# Designing a minibinder against ferritin

Our target was ferritin, a protein best known for storing iron. The site was a mostly helical patch, with aromatic and charged side chains lying close together.

Target sequence: MTAPRFADQLNEQIGHELAAHHQYLACAVHYDDLTMPQMARFFFRQALEERDHAMMMVQYLLDTGCPVRIPGTQEPVNGFDSLIAPVELALAQEKQVTEQIYALLRTAREESDFASEQFMAWFVKEQVEEVATMNDLRAVVARNHDDVDDIEEWVARETAAEGTDATAPPAAGAGA

Starting binder, 78 residues long: SIVSAQIRIVEAQIDEVNAQIDEVYAAGEEAEKERDTGEGKRRIKRLFKRLMELFYKKRILKRILKRLKEQRAAEEAQ

Structure prediction before any mutation:
Amino acid sequence: MTAPRFADQLNEQIGHELAAHHQYLACAVHYDDLTMPQMARFFFRQALEERDHAMMMVQYLLDTGCPVRIPGTQEPVNGFDSLIAPVELALAQEKQVTEQIYALLRTAREESDFASEQFMAWFVKEQVEEVATMNDLRAVVARNHDDVDDIEEWVARETAAEGTDATAPPAAGAGA
Amino acid sequence: SIVSAQIRIVEAQIDEVNAQIDEVYAAGEEAEKERDTGEGKRRIKRLFKRLMELFYKKRILKRILKRLKEQRAAEEAQ
Repeated sequence: MTAPRFADQLNEQIGHELAAHHQYLACAVHYDDLTMPQMARFFFRQALEERDHAMMMVQYLLDTGCPVRIPGTQEPVNGFDSLIAPVELALAQEKQVTEQIYALLRTAREESDFASEQFMAWFVKEQVEEVATMNDLRAVVARNHDDVDDIEEWVARETAAEGTDATAPPAAGAGA
Repeated sequence: SIVSAQIRIVEAQIDEVNAQIDEVYAAGEEAEKERDTGEGKRRIKRLFKRLMELFYKKRILKRILKRLKEQRAAEEAQ
């Protein structure tokens, strides 16, 4: 059975993932206002991915018969003072989410909850990739701060071949 | 009644699924002791997949049971 501390902690994490969804949406809008459509598209996709992470956690709690309580979220940062500021915020947020995901994994291990540990393994792998991607994006923006077209071209190439991950957990509401 | 017989069948199916869930959790606790080995990881993945299938089956059976109990209550009110 899903352990009660893990279930409570996962309910809190739903809120963190939804807050990340809102924050990436605000980042996307910022770059759209700057007429940087590839950066905007990147963050719109990231926003949808964070929403999907929340829905995967909702579905897991439903599947395992645990109570679900949808947390509220804080207002995201909507204003940025530099071209790189949204990416720096995103990288810091991904690092914080990574720590939260590892805390969930530790809770599952401490309680010998093998199913919850296996569920969290996908998110651990996902976070490694998300931090690496955001770190690369920060470097590209930093070295090209005077050449927006080079940033946009890099982002367009980097995102051109994205596919669906068949190993991802099922998400609540998928196919609606 | 036919509905009452159907309810008993579904209740028995839920009991069997619960017993299978308990068996998977017990096997998973044992597999956790070997989680850092290739065989342990493969066993955990198989057990996890089975567990999710059992929870899905249980959820469906519970929905069927709820509908049957509502049908029985409606018939008894006539």

Nothing here was measured: the structures and the effects on binding were all computed.

In the starting model, the binder's first helix and the loop after it lay near target F114 and E117. Its second helix ran from target Q118, past F114 and Y60, to D63 and T64. Each step mutated the running best binder and was compared with it.

## The first half of the second helix

The first step was F48→V, and the thing to know about it is that it weakened the predicted interaction. Binder F48 had rested against target Y60, A115, Q118 and F119. With valine, the binder could not be placed reliably, so we can only infer that a short, branched side chain failed to cover what the ring had covered.

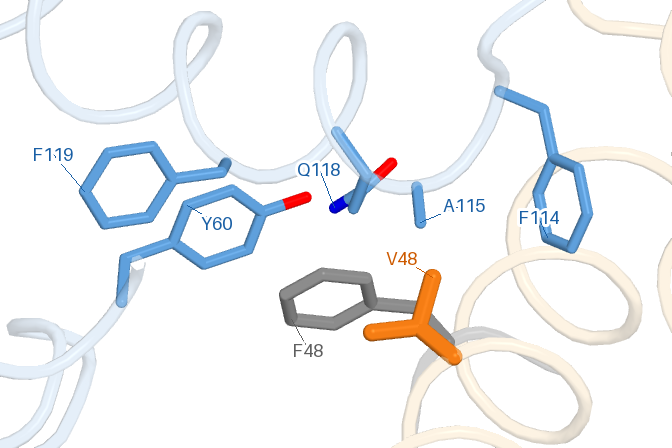
F48→V beside target Y60, A115, Q118 and F119, with the old side chain gray, the new one orange and the target's residues blue. In every panel, a dashed line is a polar contact in that particular model; only those that persist from model to model count as bonds in the text.

F48→R probably impaired binding, and the computed loss was large. Again no dependable complex emerged. Arginine has the length that valine lacks, but it would have brought a charge into largely nonpolar surroundings, where shedding water is costly.

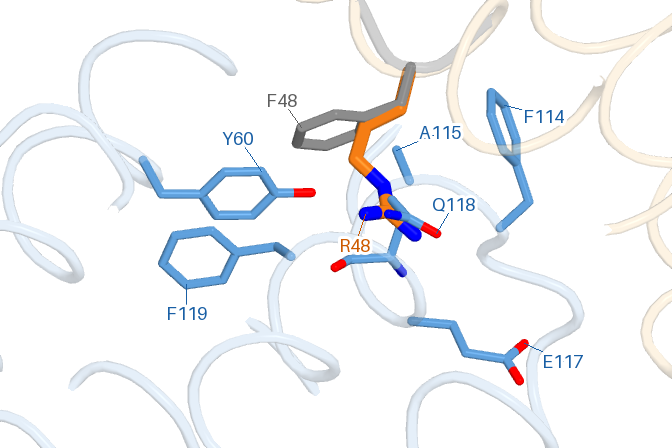
F48→R laid onto the earlier design's pose, near target Y60, A115, Q118 and F119.

Once I44→H and F48→I were in the sequence together, predicted affinity was much lower. Binder I44, a turn before F48, had touched target Q118. Isoleucine kept position 48 hydrophobic but removed the ring, while histidine made position 44 more polar. The binder's placement was uncertain, and the loss could not be divided between the mutations.

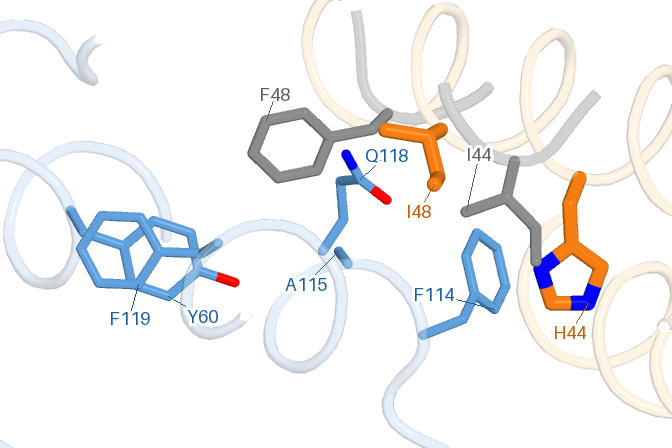
I44→H and F48→I with target Y60, F114, A115, Q118 and F119.

The thing to know about L51→F is that it greatly weakened the modelled interaction. Binder L51 had leaned on target F114. Two phenylalanines can pack well together, but perhaps there was no room here for another ring; we had no trustworthy structure in which to check. The starting design remained the running best.

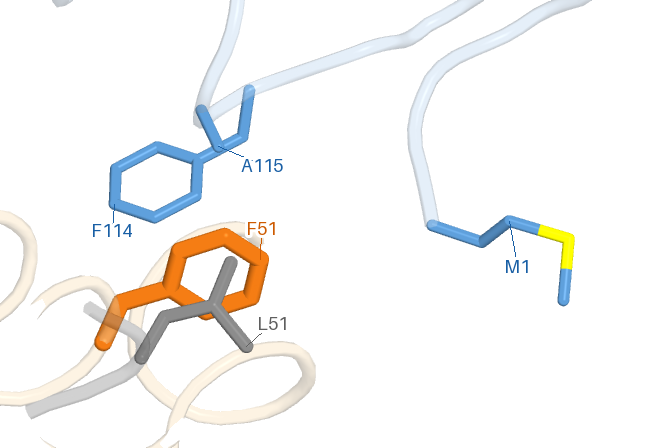
L51→F near target M1, F114 and A115.

## Around the rim

E29→A with K41→E probably improved binding, by the prediction, and both were carried forward. In the first helix, binder E29 had grazed target S112 and F114, and alanine grazed only F114. Position 41, in the second helix, had no lasting contact either way. Nearby, binder I44 gained packing against target F114 while binder E32 lost it. Binder R35 left the like-charged target R109, settling against E117 and hydrogen-bonding to Q118. The benefit may have been indirect, and neither mutation could claim it alone.

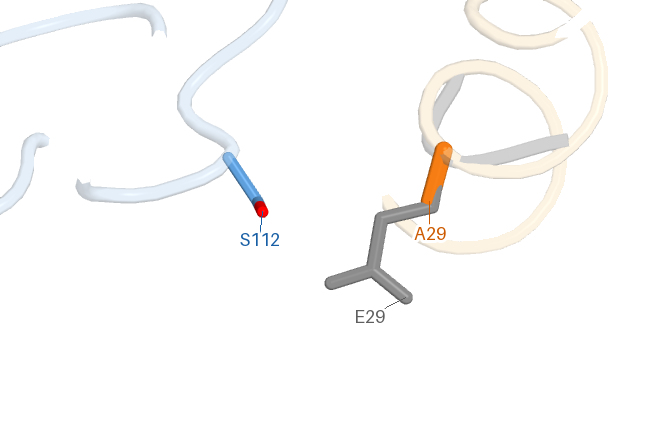
E29→A beside target S112.

Once F55→N was in, computed affinity was lower. Farther along the second helix, binder F55 had covered target D63 and T64. Asparagine reached only D63, although binder M52 picked up T64. A broad ring seemingly suited this surface better than a small amide, since even polar residues offer carbon atoms to pack against.

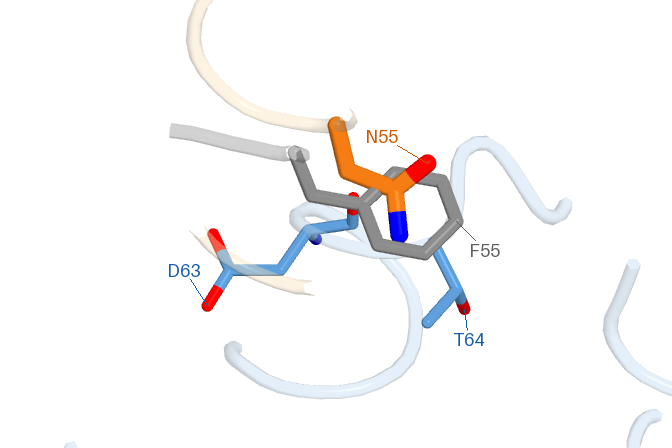
F55→N with target D63 and T64.

## Around target F114 and E117

The next step, E32→Y, greatly strengthened the predicted interaction and gave the new running best. Binder E32, in the first helix, had held its negative charge close to that of target E117. Tyrosine hydrogen-bonded to E117 instead, and laid its ring against target S112 and F114. Binder R59 also gained packing on target Q59. Trading repulsion for these contacts apparently outweighed what binder R35 lost: its packing and salt bridge with E117 and its hydrogen bond to target Q118.

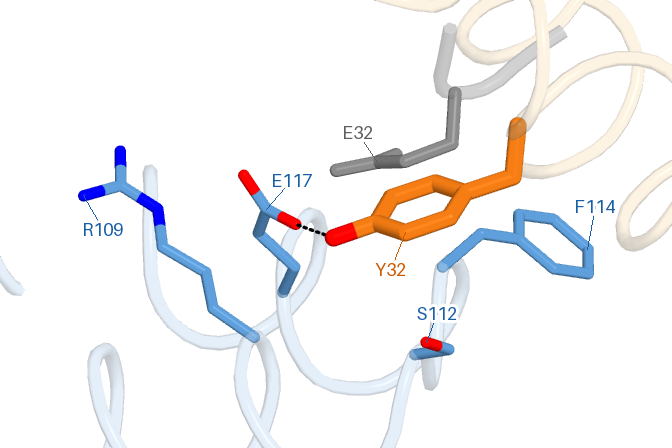
E32→Y among target R109, S112, F114 and E117.

A29→E with I44→G was expected to impair binding. Position 29 only brushed target F114 either way, but binder I44 had sat against target F114 and Q118, which glycine scarcely reached. Glycine also tends to loosen helices. That was a plausible cause, though the restored glutamate may have contributed.

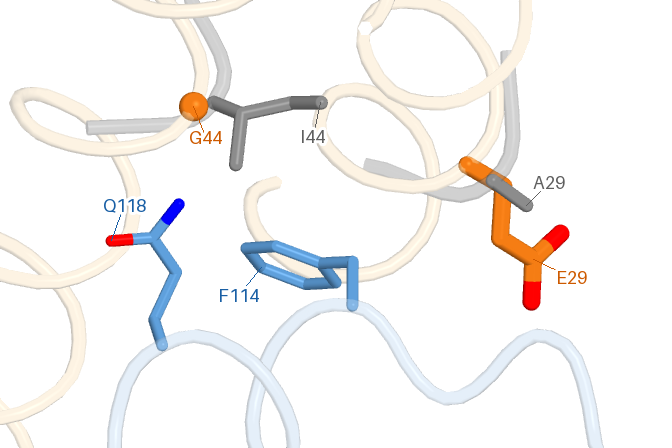
A29→E and I44→G with target F114 and Q118.

## Across the site, from target Q118 to D63

Once I44→N and R59→Y were in the sequence, predicted affinity fell sharply. Asparagine put a polar group where isoleucine had met target F114 and Q118. Tyrosine removed the charge with which binder R59, farther down that helix, had formed a salt bridge to target D63. No reliable arrangement emerged, and either change could have been responsible.

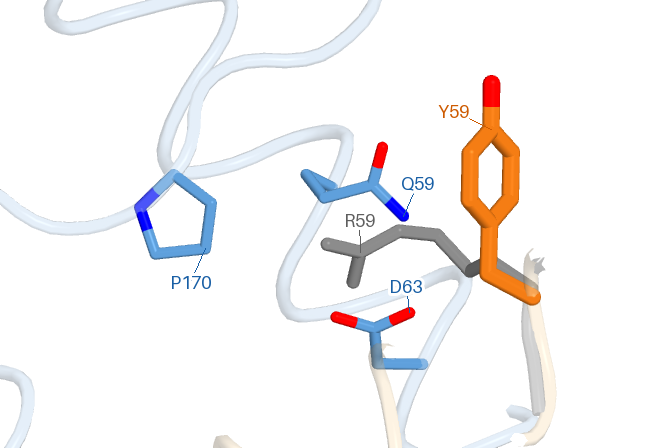
R59→Y superimposed on the earlier design's pose, with target Q59, D63 and P170.

The thing to know about Y32→A with F48→R is that the computed interaction became far weaker. Alanine could supply neither the ring nor the hydroxyl of binder Y32, and arginine at position 48 had already fared poorly alone. The complex was too uncertain to read contacts from.

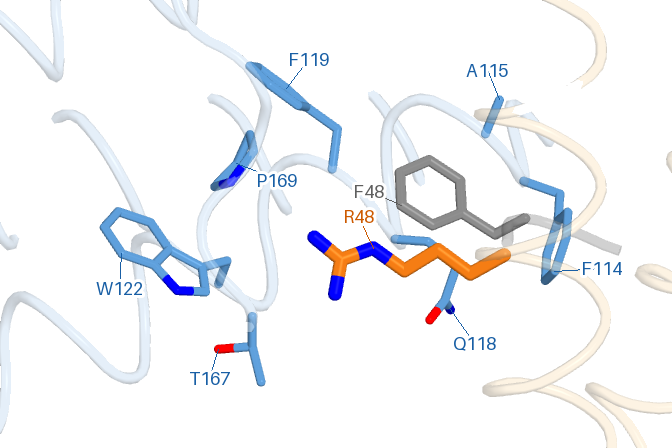
F48→R near target F114, A115, Q118 and F119.

Y32→E with F55→H probably impaired binding, by a wide computed margin. Glutamate gave up tyrosine's contacts and again faced the negative charge of target E117, although binder R35 regained its salt bridge there. Histidine still lay on target D63 and T64 and added a hydrogen bond to the D63 backbone. The earlier single mutation at position 32 made the reversal the likelier cause, without clearing histidine.

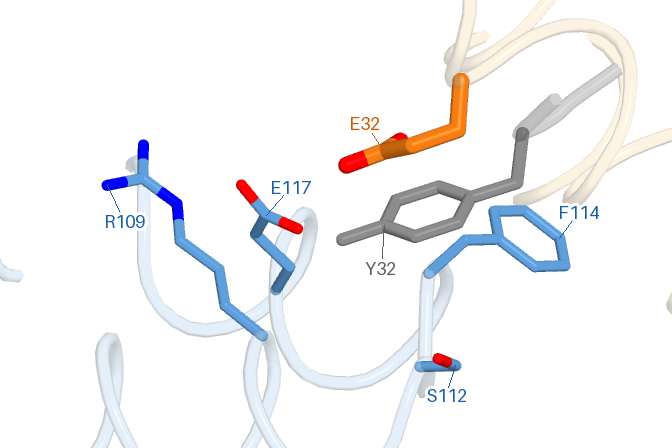
Y32→E with target R109, S112, F114 and E117.

Once Y25→F and Y32→E were in, modelled affinity was much lower. Binder Y25, in the first helix, had touched target F114, and phenylalanine touched target M1 and A115 as well. This time glutamate kept the packing on target S112 and F114 and hydrogen-bonded to the F114 backbone, yet it still sat near target E117. Added contacts seemingly could not offset that repulsion and the missing ring, though Y25→F was never tested alone.

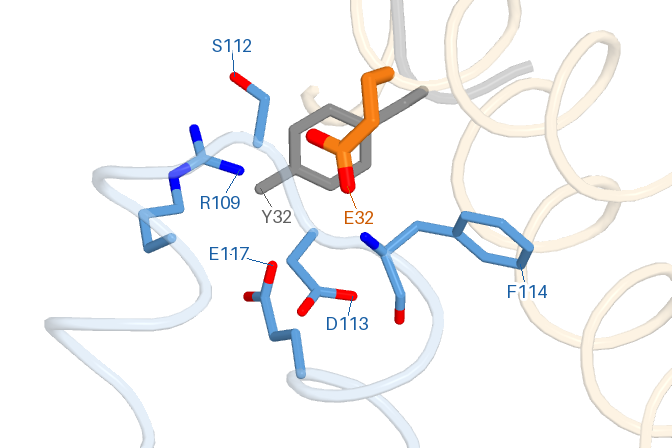
Y32→E beside target S112, D113, F114 and E117.

R59→H, on its own, greatly weakened the predicted interaction. Arginine had lain along target Q59 and paired with target D63. Histidine is shorter and mostly uncharged at neutral pH, so it presumably could not keep that salt bridge, although the model gave no dependable placement.

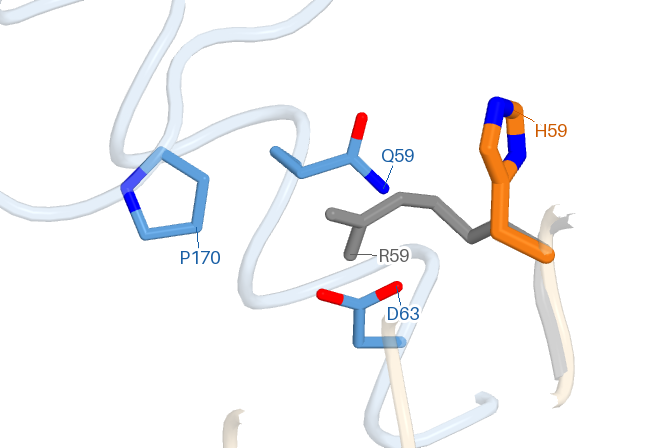
R59→H overlaid on the earlier design's pose, near target Q59, D63 and P170.

## Along both helices

Y56→E probably improved binding, according to the calculation, and it joined the running best. Neither side chain at this second-helix position made a persistent contact with the target. Elsewhere, binder Y32 added packing against target E117, but the contacts did not really explain the gain.

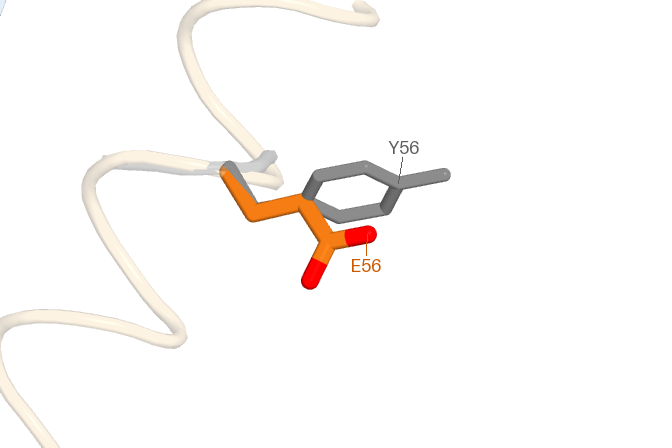
Y56→E, with no target residue close enough to be drawn.

Once Y32→R was in the sequence, predicted affinity was lower. We might have expected arginine to pair with target E117, but it touched only target S112. The contacts with F114 and E117 vanished, and binder I44 also lost its hold on F114. This suggested that tyrosine had offered more than relief from a like charge.

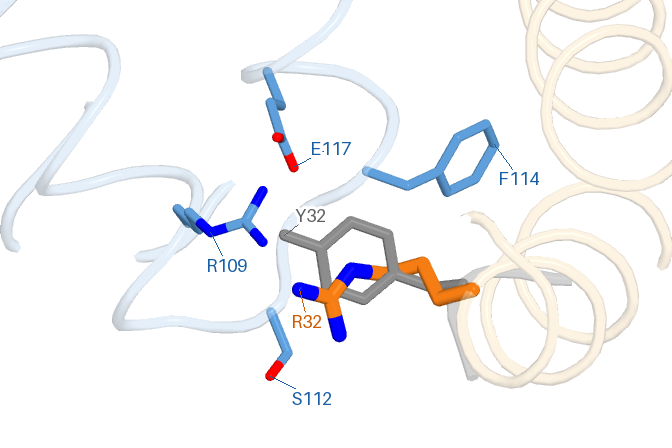
Y32→R among target R109, S112, F114 and E117.

## The whole interface

The overall best design carried E29→A, E32→Y, K41→E and Y56→E. It was predicted to bind far better than the start, with a confidently modelled interface.

Final binder: SIVSAQIRIVEAQIDEVNAQIDEVYAAGAEAYKERDTGEGERRIKRLFKRLMELFEKKRILKRILKRLKEQRAAEEAQ

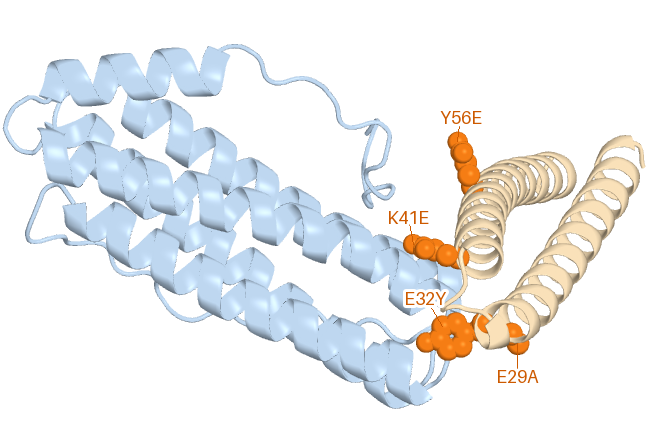
The final complex, with the target pale blue, the binder pale orange and the side chains that differ from the start as orange spheres.

So what did this target want? The predictions favored tyrosine at binder position 32, offering a ring to target S112 and F114 and a hydrogen bond to E117. They favored phenylalanine at 48, against target A115, Q118 and F119, and again at 55, over target D63 and T64. At 59, they favored a long, positive arginine that could reach D63. Binder Y25, I44 and L47 completed the hydrophobic packing around target F114, though none was mutated alone.

The predictions argued against glutamate or arginine at 32, a small or charged residue at 48, a bulkier ring at 51, a small amide at 55 and loss of the charge at 59. Positions with little or no contact also repaid attention, for reasons the models left unclear.